The target is the CoA-binding domain-containing protein.

Target sequence: MSQPTVAIIGASADRQKYGNKSVRAHLKQGYKVFPVHPTETNIEGLTAYTSLAGIPDVHLNRISVYVPPHIGMGLLEEIQAKGADELWFNPGSESPELLQRASDLGLNIIQACSIVDIGESPSAHPD

Starting nanobody, the binder, numbered sequentially along its chain: QVQLQESGGGLVQAGGSLRLSCAASGNIRLTNDMGWYRQAPGKEREFVAAIFRGDKTYYADSVKGRFTISRDNAKNTVYLQMNSLKPEDTAVYYCASLWTEYWGQGTQVTVSS

Every structure here is a computed model of target and binder together, and every outcome is a prediction drawn from such models, not a measurement.

What happens when L98 in the binder's CDR3 becomes a larger aromatic residue with a hydroxyl, L98Y?

Prediction: L98Y is strongly disfavored by the calculation, so the starting design remains the incumbent. In the incumbent, L98 rests against the target's I71, one greasy side chain on another. The model cannot place Y98 with any confidence, so its new contacts are unknown. A plausible reason is that tyrosine is too bulky for a spot that leucine fills.

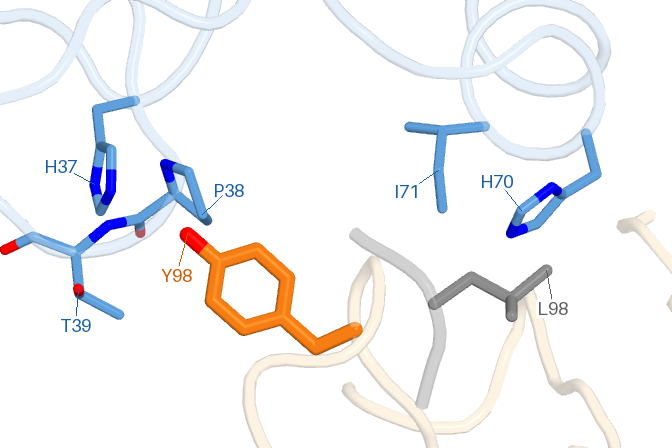
Close-up of L98Y laid onto the incumbent's pose, with the old side chain gray, the new one orange and the target's H37, P38, T39, H70 and I71 blue. Each close-up shows one of several predicted models, with close polar atoms joined by dashes; the text follows the consensus of the predictions, so the two can differ.

Can a positively charged CDR2 side chain be exchanged for a broad, neutral aromatic one, K56W?

Prediction: K56W is predicted to be tolerated, with no real change in rank, and the incumbent stays. The binder's K56 lies against the target's R101, where two positive charges sit close together. W56 still covers R101. Perhaps little is lost because the lysine's charge has an unfavorable neighbor there.

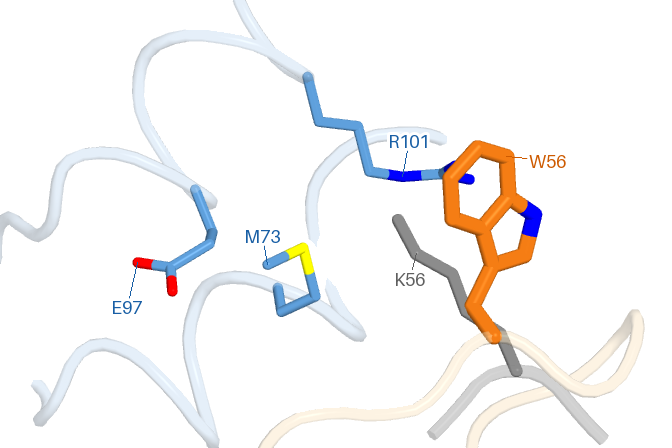
Close-up of K56W with the target's M73, E97 and R101.

What if two CDR2 aromatics are replaced at once, F52M + Y58Q, giving a flexible side chain and a polar one?

Prediction: The pair comes out far behind in the prediction, and the incumbent is kept. The binder's F52 covers the target's M73 and G74, while Y58 touches H70, M73 and E97 and hydrogen-bonds to S95. Neither replacement settles into a reliable position. Loss of aromatic surface may be to blame, but this design cannot divide the damage between the two mutations.

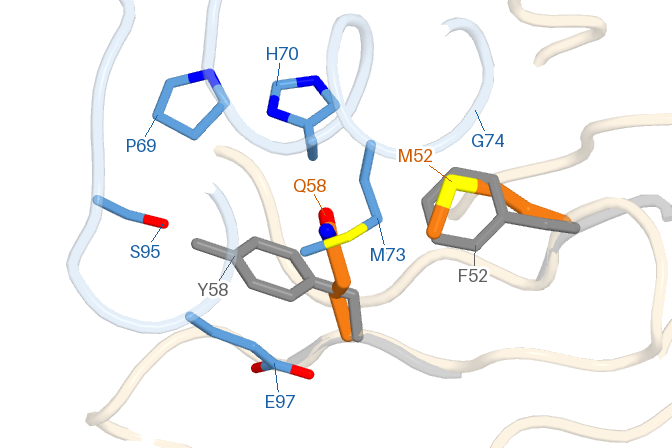
Close-up of F52M + Y58Q laid onto the incumbent's pose, with the target's P69, H70, M73, G74, S95 and E97.

Does position 52 in CDR2 accept a smaller, more polar ring, F52H?

Prediction: F52H is predicted to be severely damaging, and the incumbent holds its place. This time the mutation stands alone, so the loss belongs to position 52. The incumbent's F52 lies over the target's M73 and G74; H52 has no dependable modeled placement. Histidine probably offers too little greasy surface to replace phenylalanine.

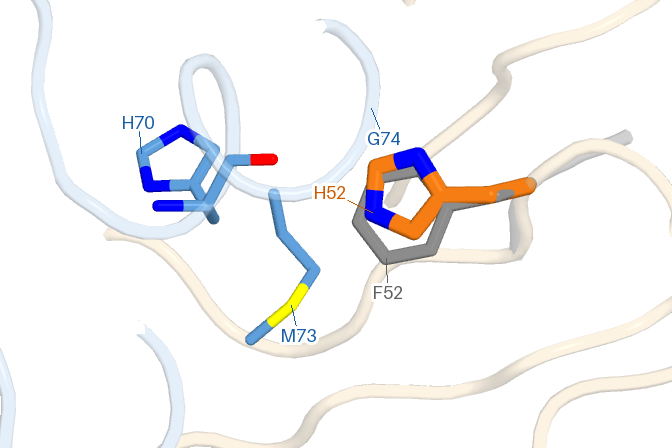
Close-up of F52H laid onto the incumbent's pose, with the target's H70, M73 and G74.

What follows from trading an acidic CDR1 residue for a small greasy one, D33V?

Prediction: The calculation disfavors D33V by a wide margin, leaving the incumbent unchanged. The binder's D33 only grazes the target's G74, and the position of V33 is too uncertain to interpret. So slight a contact does not account for so large a loss, and the reason stays open.

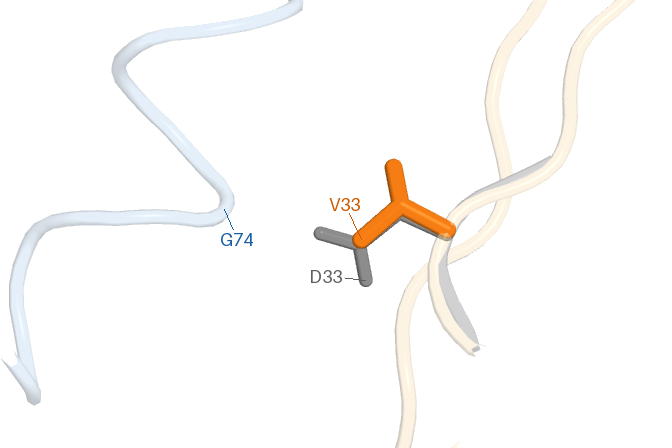
Close-up of D33V laid onto the incumbent's pose, with the target's G74.

How does the binder respond to two histidines in CDR2, K56H + Y58H?

Prediction: Far behind is where this double mutation comes out in the prediction; the incumbent survives. K56 starts out against the target's R101, and Y58 starts out touching H70, M73 and E97 with a hydrogen bond to S95. Neither histidine is placed convincingly. Losing tyrosine's size and hydroxyl is a possible cause, though the pair alone cannot show which mutation matters.

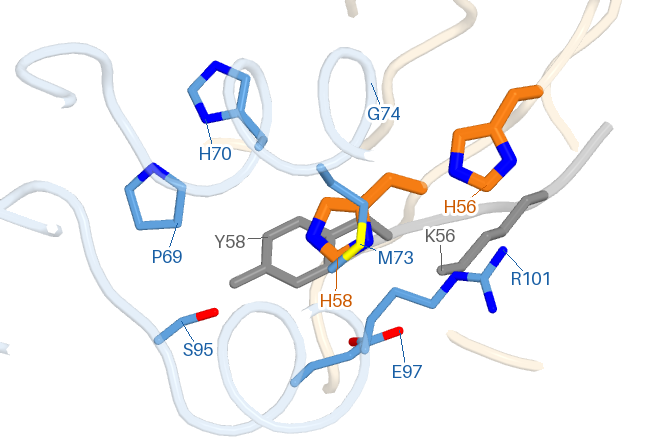
Close-up of K56H + Y58H with the target's P69, H70, M73, G74, S95, E97 and R101.

Can the CDR3 leucine give way to a rigid, compact residue, L98P?

Prediction: L98P is predicted to be damaging, though less drastically than L98Y, and the incumbent stays. The contact at stake is again the one between the binder's L98 and the target's I71. P98 has no trustworthy modeled position. Proline's stiffness may keep the loop from settling as it does with leucine.

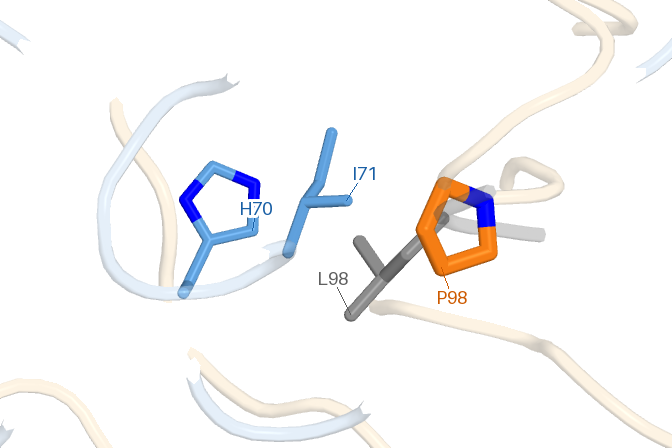
Close-up of L98P with the target's H70 and I71.

What does a positive charge in CDR1 do, N32R?

Prediction: N32R is favored by the calculation and becomes the new incumbent. The gain is clear, yet the contacts do not explain it: neither the binder's N32 nor R32 holds a steady contact with the target in these models.

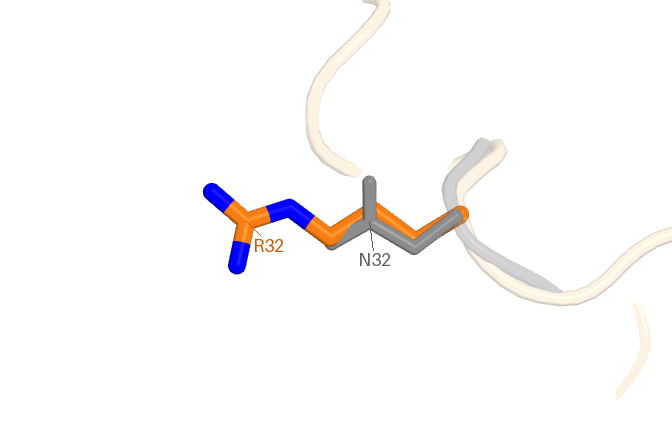
Close-up of N32R, where no target residue is close enough to be drawn.

Starting now from the design with R32, what do a lost charge in CDR2 and a slightly shorter greasy side chain in CDR3 do together, R53Q + L98V?

Prediction: Together they are predicted to be tolerated, neither ahead nor behind, so the incumbent with R32 and L98 is retained. The binder's R53 barely reaches the target's G74, and Q53 makes no lasting contact. V98 keeps L98's hold on I71. Elsewhere, the binder's R32 now forms a salt bridge with the target's E78, but the rank does not rise. Any opposing effects of the two mutations remain hidden.

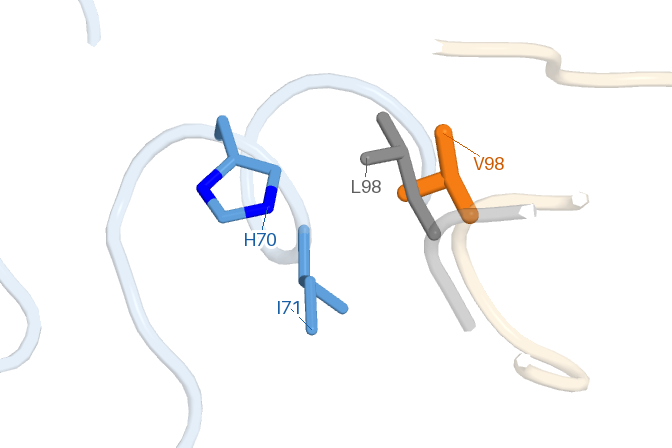
Close-up of L98V, from the R53Q + L98V design, with the target's H70 and I71.

What if the side chain at position 58 in CDR2 is removed altogether, Y58G?

Prediction: Y58G comes out far behind in the prediction, and the incumbent is untouched. Y58 spans the target's H70, M73 and E97 and hydrogen-bonds to S95. Glycine has no side chain with which to do any of this, which is the likely reason for the loss, although the model gives no firm placement for G58.

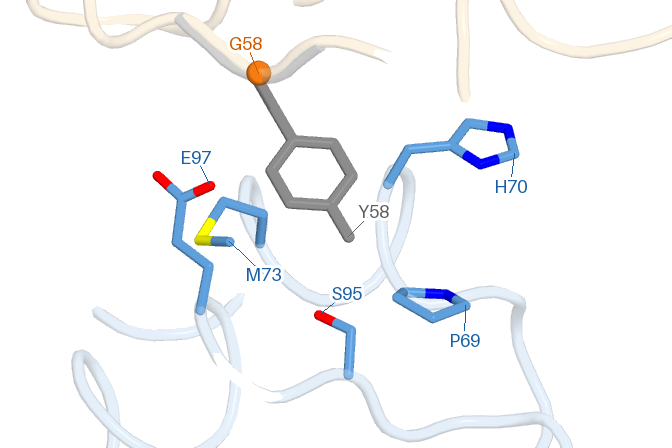
Close-up of Y58G laid onto the incumbent's pose, with the target's P69, H70, M73, S95 and E97.

Would a smaller ring that can still hydrogen-bond serve at the same position, Y58H?

Prediction: Y58H is strongly disfavored by the calculation, and the incumbent keeps tyrosine. The same contacts to the target's H70, M73, E97 and S95 are at stake, and H58 cannot be positioned reliably. Being aromatic and polar is apparently not enough; tyrosine's greater reach and its hydroxyl may both count. With K56 intact here, histidine at 58 proves harmful by itself.

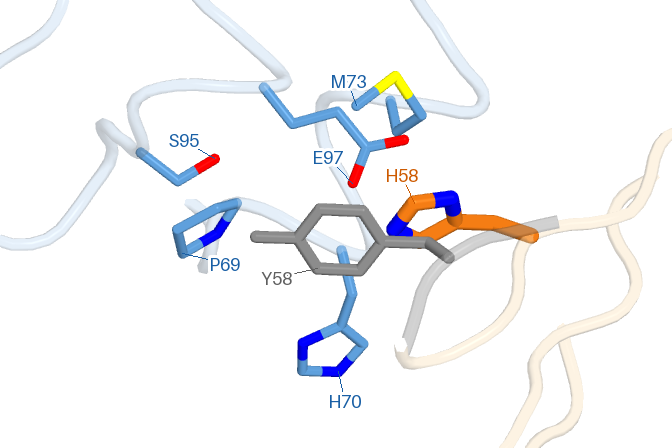
Close-up of Y58H with the target's P69, H70, M73, S95 and E97.

What comes of making CDR2 greasier while enlarging the CDR3 side chain, K56I + L98F?

Prediction: The combination is predicted to be severely damaging, so the incumbent stands. In the current incumbent, the binder's K56 forms a salt bridge with the target's E77, and L98 rests on I71. Both new side chains lack a confident placement. Isoleucine cannot replace lysine's charge, which may contribute, but the two mutations are not separated.

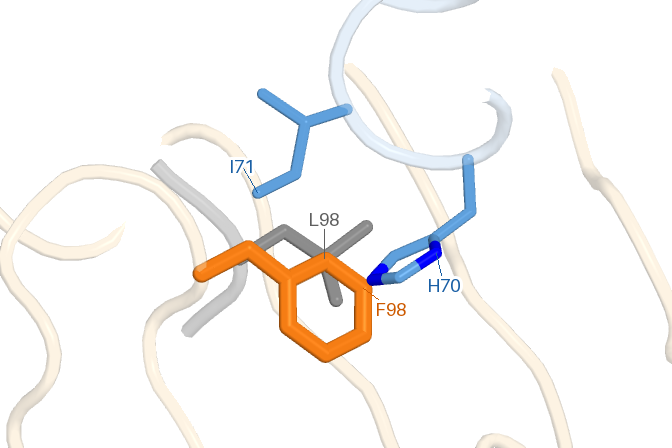
Close-up of L98F, from the K56I + L98F design, with the target's H70 and I71.

Does a modest polar swap in CDR2 matter, T57N?

Prediction: T57N comes out plainly behind in the prediction, and the incumbent remains. Neither the binder's T57 nor N57 has a steady contact with the target, so the interface offers no explanation.

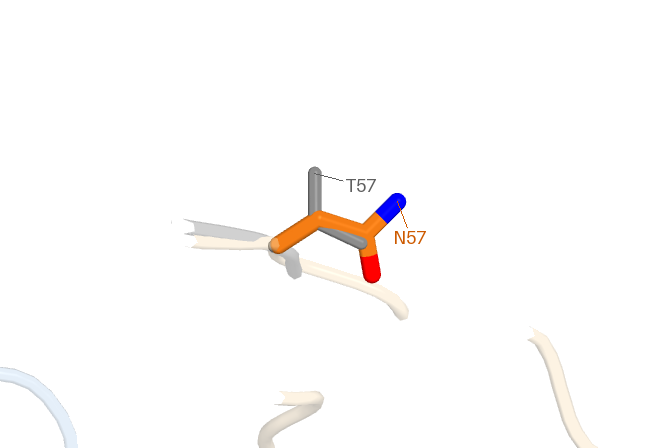
Close-up of T57N, where no target residue is close enough to be drawn.

What if CDR1 becomes more polar while the CDR2 phenylalanine gains a hydroxyl, I28T + F52Y?

Prediction: The pair is predicted to be advantageous and replaces the incumbent. Position 28 has no steady target contact before or after. The binder's F52 covers the target's H70, M73 and G74; Y52 keeps all three and adds a hydrogen bond to the backbone of H70. That extra bond may help, but I28T arrives at the same time, so the credit cannot be assigned.

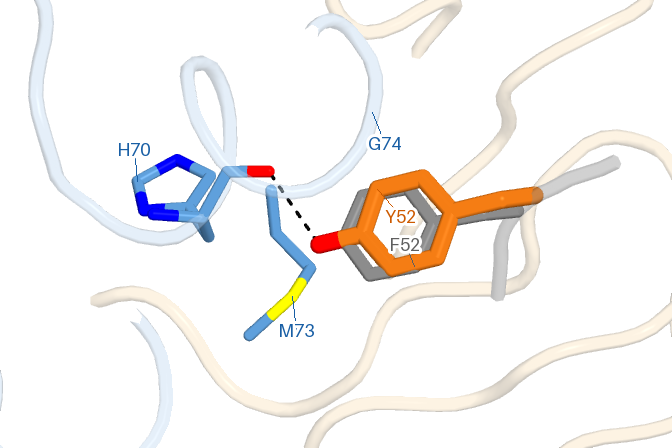
Close-up of F52Y, from the I28T + F52Y design, with the target's H70, M73 and G74.

With T28 and Y52 now in place, can CDR3 take a small polar residue and a flexible one side by side, L98T + W99M?

Prediction: This pair is disfavored by the calculation by a large margin, and the incumbent is unchanged. The binder's W99 fills a greasy site formed by the target's I9, V36, H37, P38, I71 and L75, with a hydrogen bond to the backbone of T50. M99 merely skims P38, whereas T98 still meets I71. The lost tryptophan surface is a likely cause, though the mutations were not tested apart.

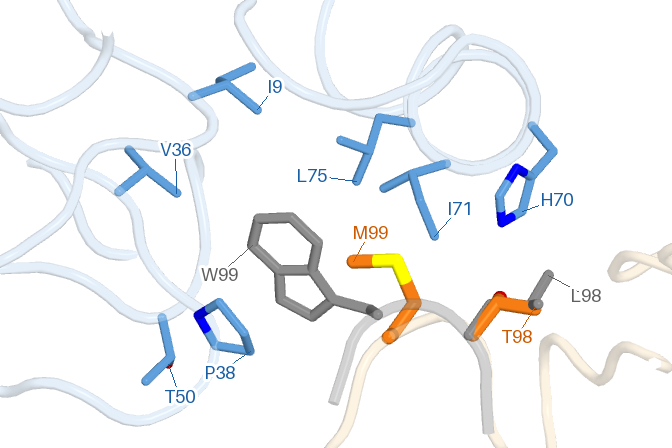
Close-up of L98T + W99M with the target's I9, V36, P38, T50, H70, I71 and L75.

Can a greasy side chain without a ring or hydroxyl stand in at position 58, Y58L?

Prediction: Y58L is predicted to be damaging, and the incumbent keeps Y58. The binder's L58 holds on to the target's H70 but gives up M73, E97 and the hydrogen bond to S95. Leucine is probably too small and too nonpolar to do tyrosine's whole job.

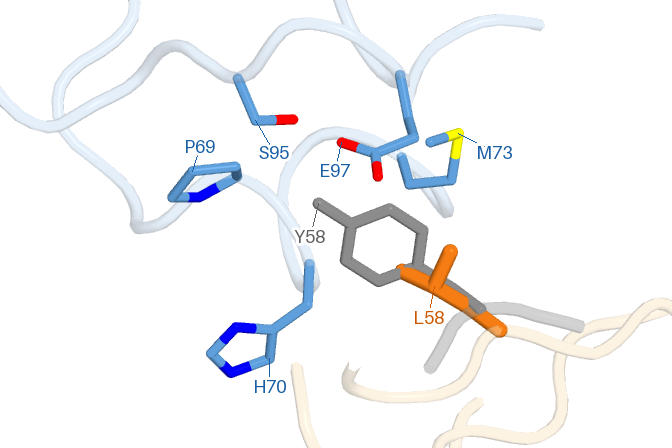
Close-up of Y58L with the target's P69, H70, M73, S95 and E97.

What does the slightly shorter CDR3 side chain do on its own in this background, L98V?

Prediction: L98V comes out ahead in the prediction and is carried forward as the incumbent. The binder's L98 touches the target's I71; V98 touches both H70 and I71. The salt bridge between the binder's R32 and the target's E78 also appears. Valine's compact shape may suit this surface better. The earlier pairing with R53Q showed no gain, but that design also lacked T28 and Y52, so the difference cannot be pinned down.

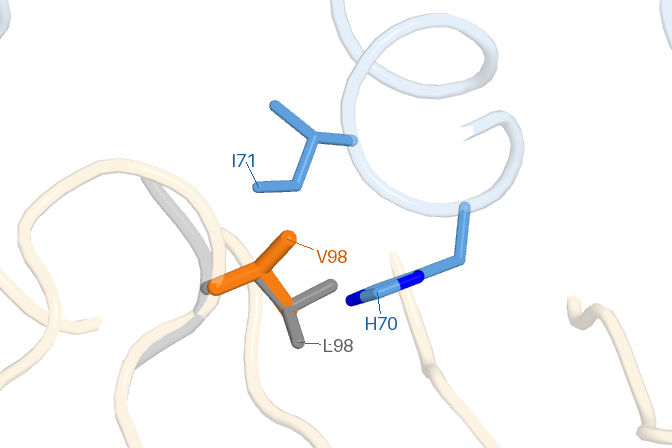
Close-up of L98V with the target's H70 and I71.

What if the CDR1 charge is taken away again while valine grows by one carbon, R32N + V98I?

Prediction: The two mutations are predicted to be tolerated, leaving the rank essentially level and the incumbent in place. The binder's N32 loses the salt bridge to the target's E78, and I98 keeps I71 but not H70. Isoleucine's similar greasy character may soften the change, though a paired test cannot say what either mutation does alone.

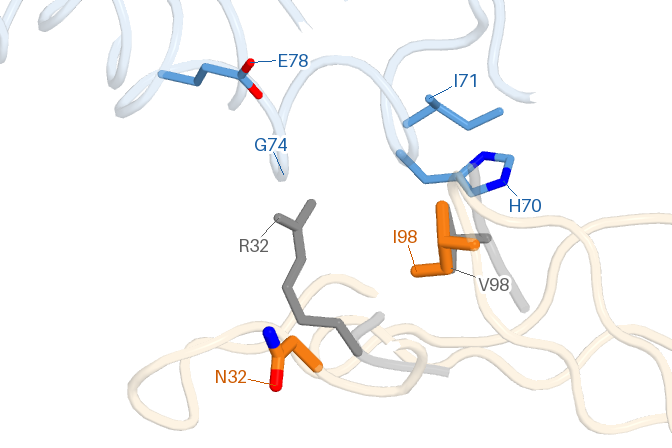
Close-up of R32N + V98I with the target's H70, I71, G74 and E78.

The overall best is therefore the design carrying I28T, N32R, F52Y and L98V. It is predicted to be far better than the starting design, with moderate confidence in its modeled interface.

Final design: QVQLQESGGGLVQAGGSLRLSCAASGNTRLTRDMGWYRQAPGKEREFVAAIYRGDKTYYADSVKGRFTISRDNAKNTVYLQMNSLKPEDTAVYYCASVWTEYWGQGTQVTVSS

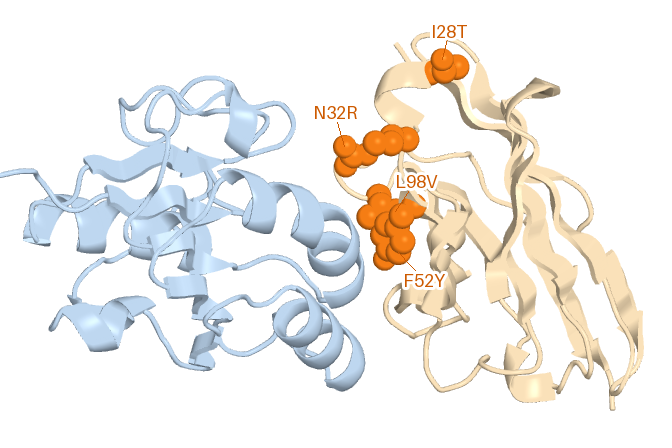
The whole final complex, with the target pale blue, the binder pale orange and the side chains that differ from the start shown as orange spheres.

What does this target want from a binder? The predictions favor a mostly greasy, aromatic surface centered on the target's H70, I71 and M73, with well-placed polar contacts around it. Binder position 58 gives the firmest lesson: keep tyrosine. Glycine, histidine and leucine each lose on their own, and glutamine loses as part of a pair. At position 52, the predictions favor a large aromatic. Phenylalanine serves, tyrosine appears in an improved pair, and histidine fails alone.

Position 98 favors a compact, branched greasy side chain. Valine does best, leucine works, and isoleucine holds level in a pair; tyrosine and proline are best avoided. Phenylalanine and threonine appear only in losing pairs, so their own effects are unsettled. Next door, W99 fills the greasy site around the target's I9, V36, P38 and L75. Keeping it is prudent, although its only replacement was tested alongside another mutation. Y37 and F47 also meet H70 in the final model, but neither was varied.

Charge calls for more caution. The target's E77, E78 and E97 face the binder's K56, R32 and K64 in the final model, so positive side chains look suitable there. Yet K56W is tolerated in the starting design, N32R gains before any salt bridge is seen, and K64 was never varied. The target's R101 is a reason not to crowd that edge with more positive charge. Finally, the predictions favor leaving D33 and T57 alone, even though their contacts do not reveal why.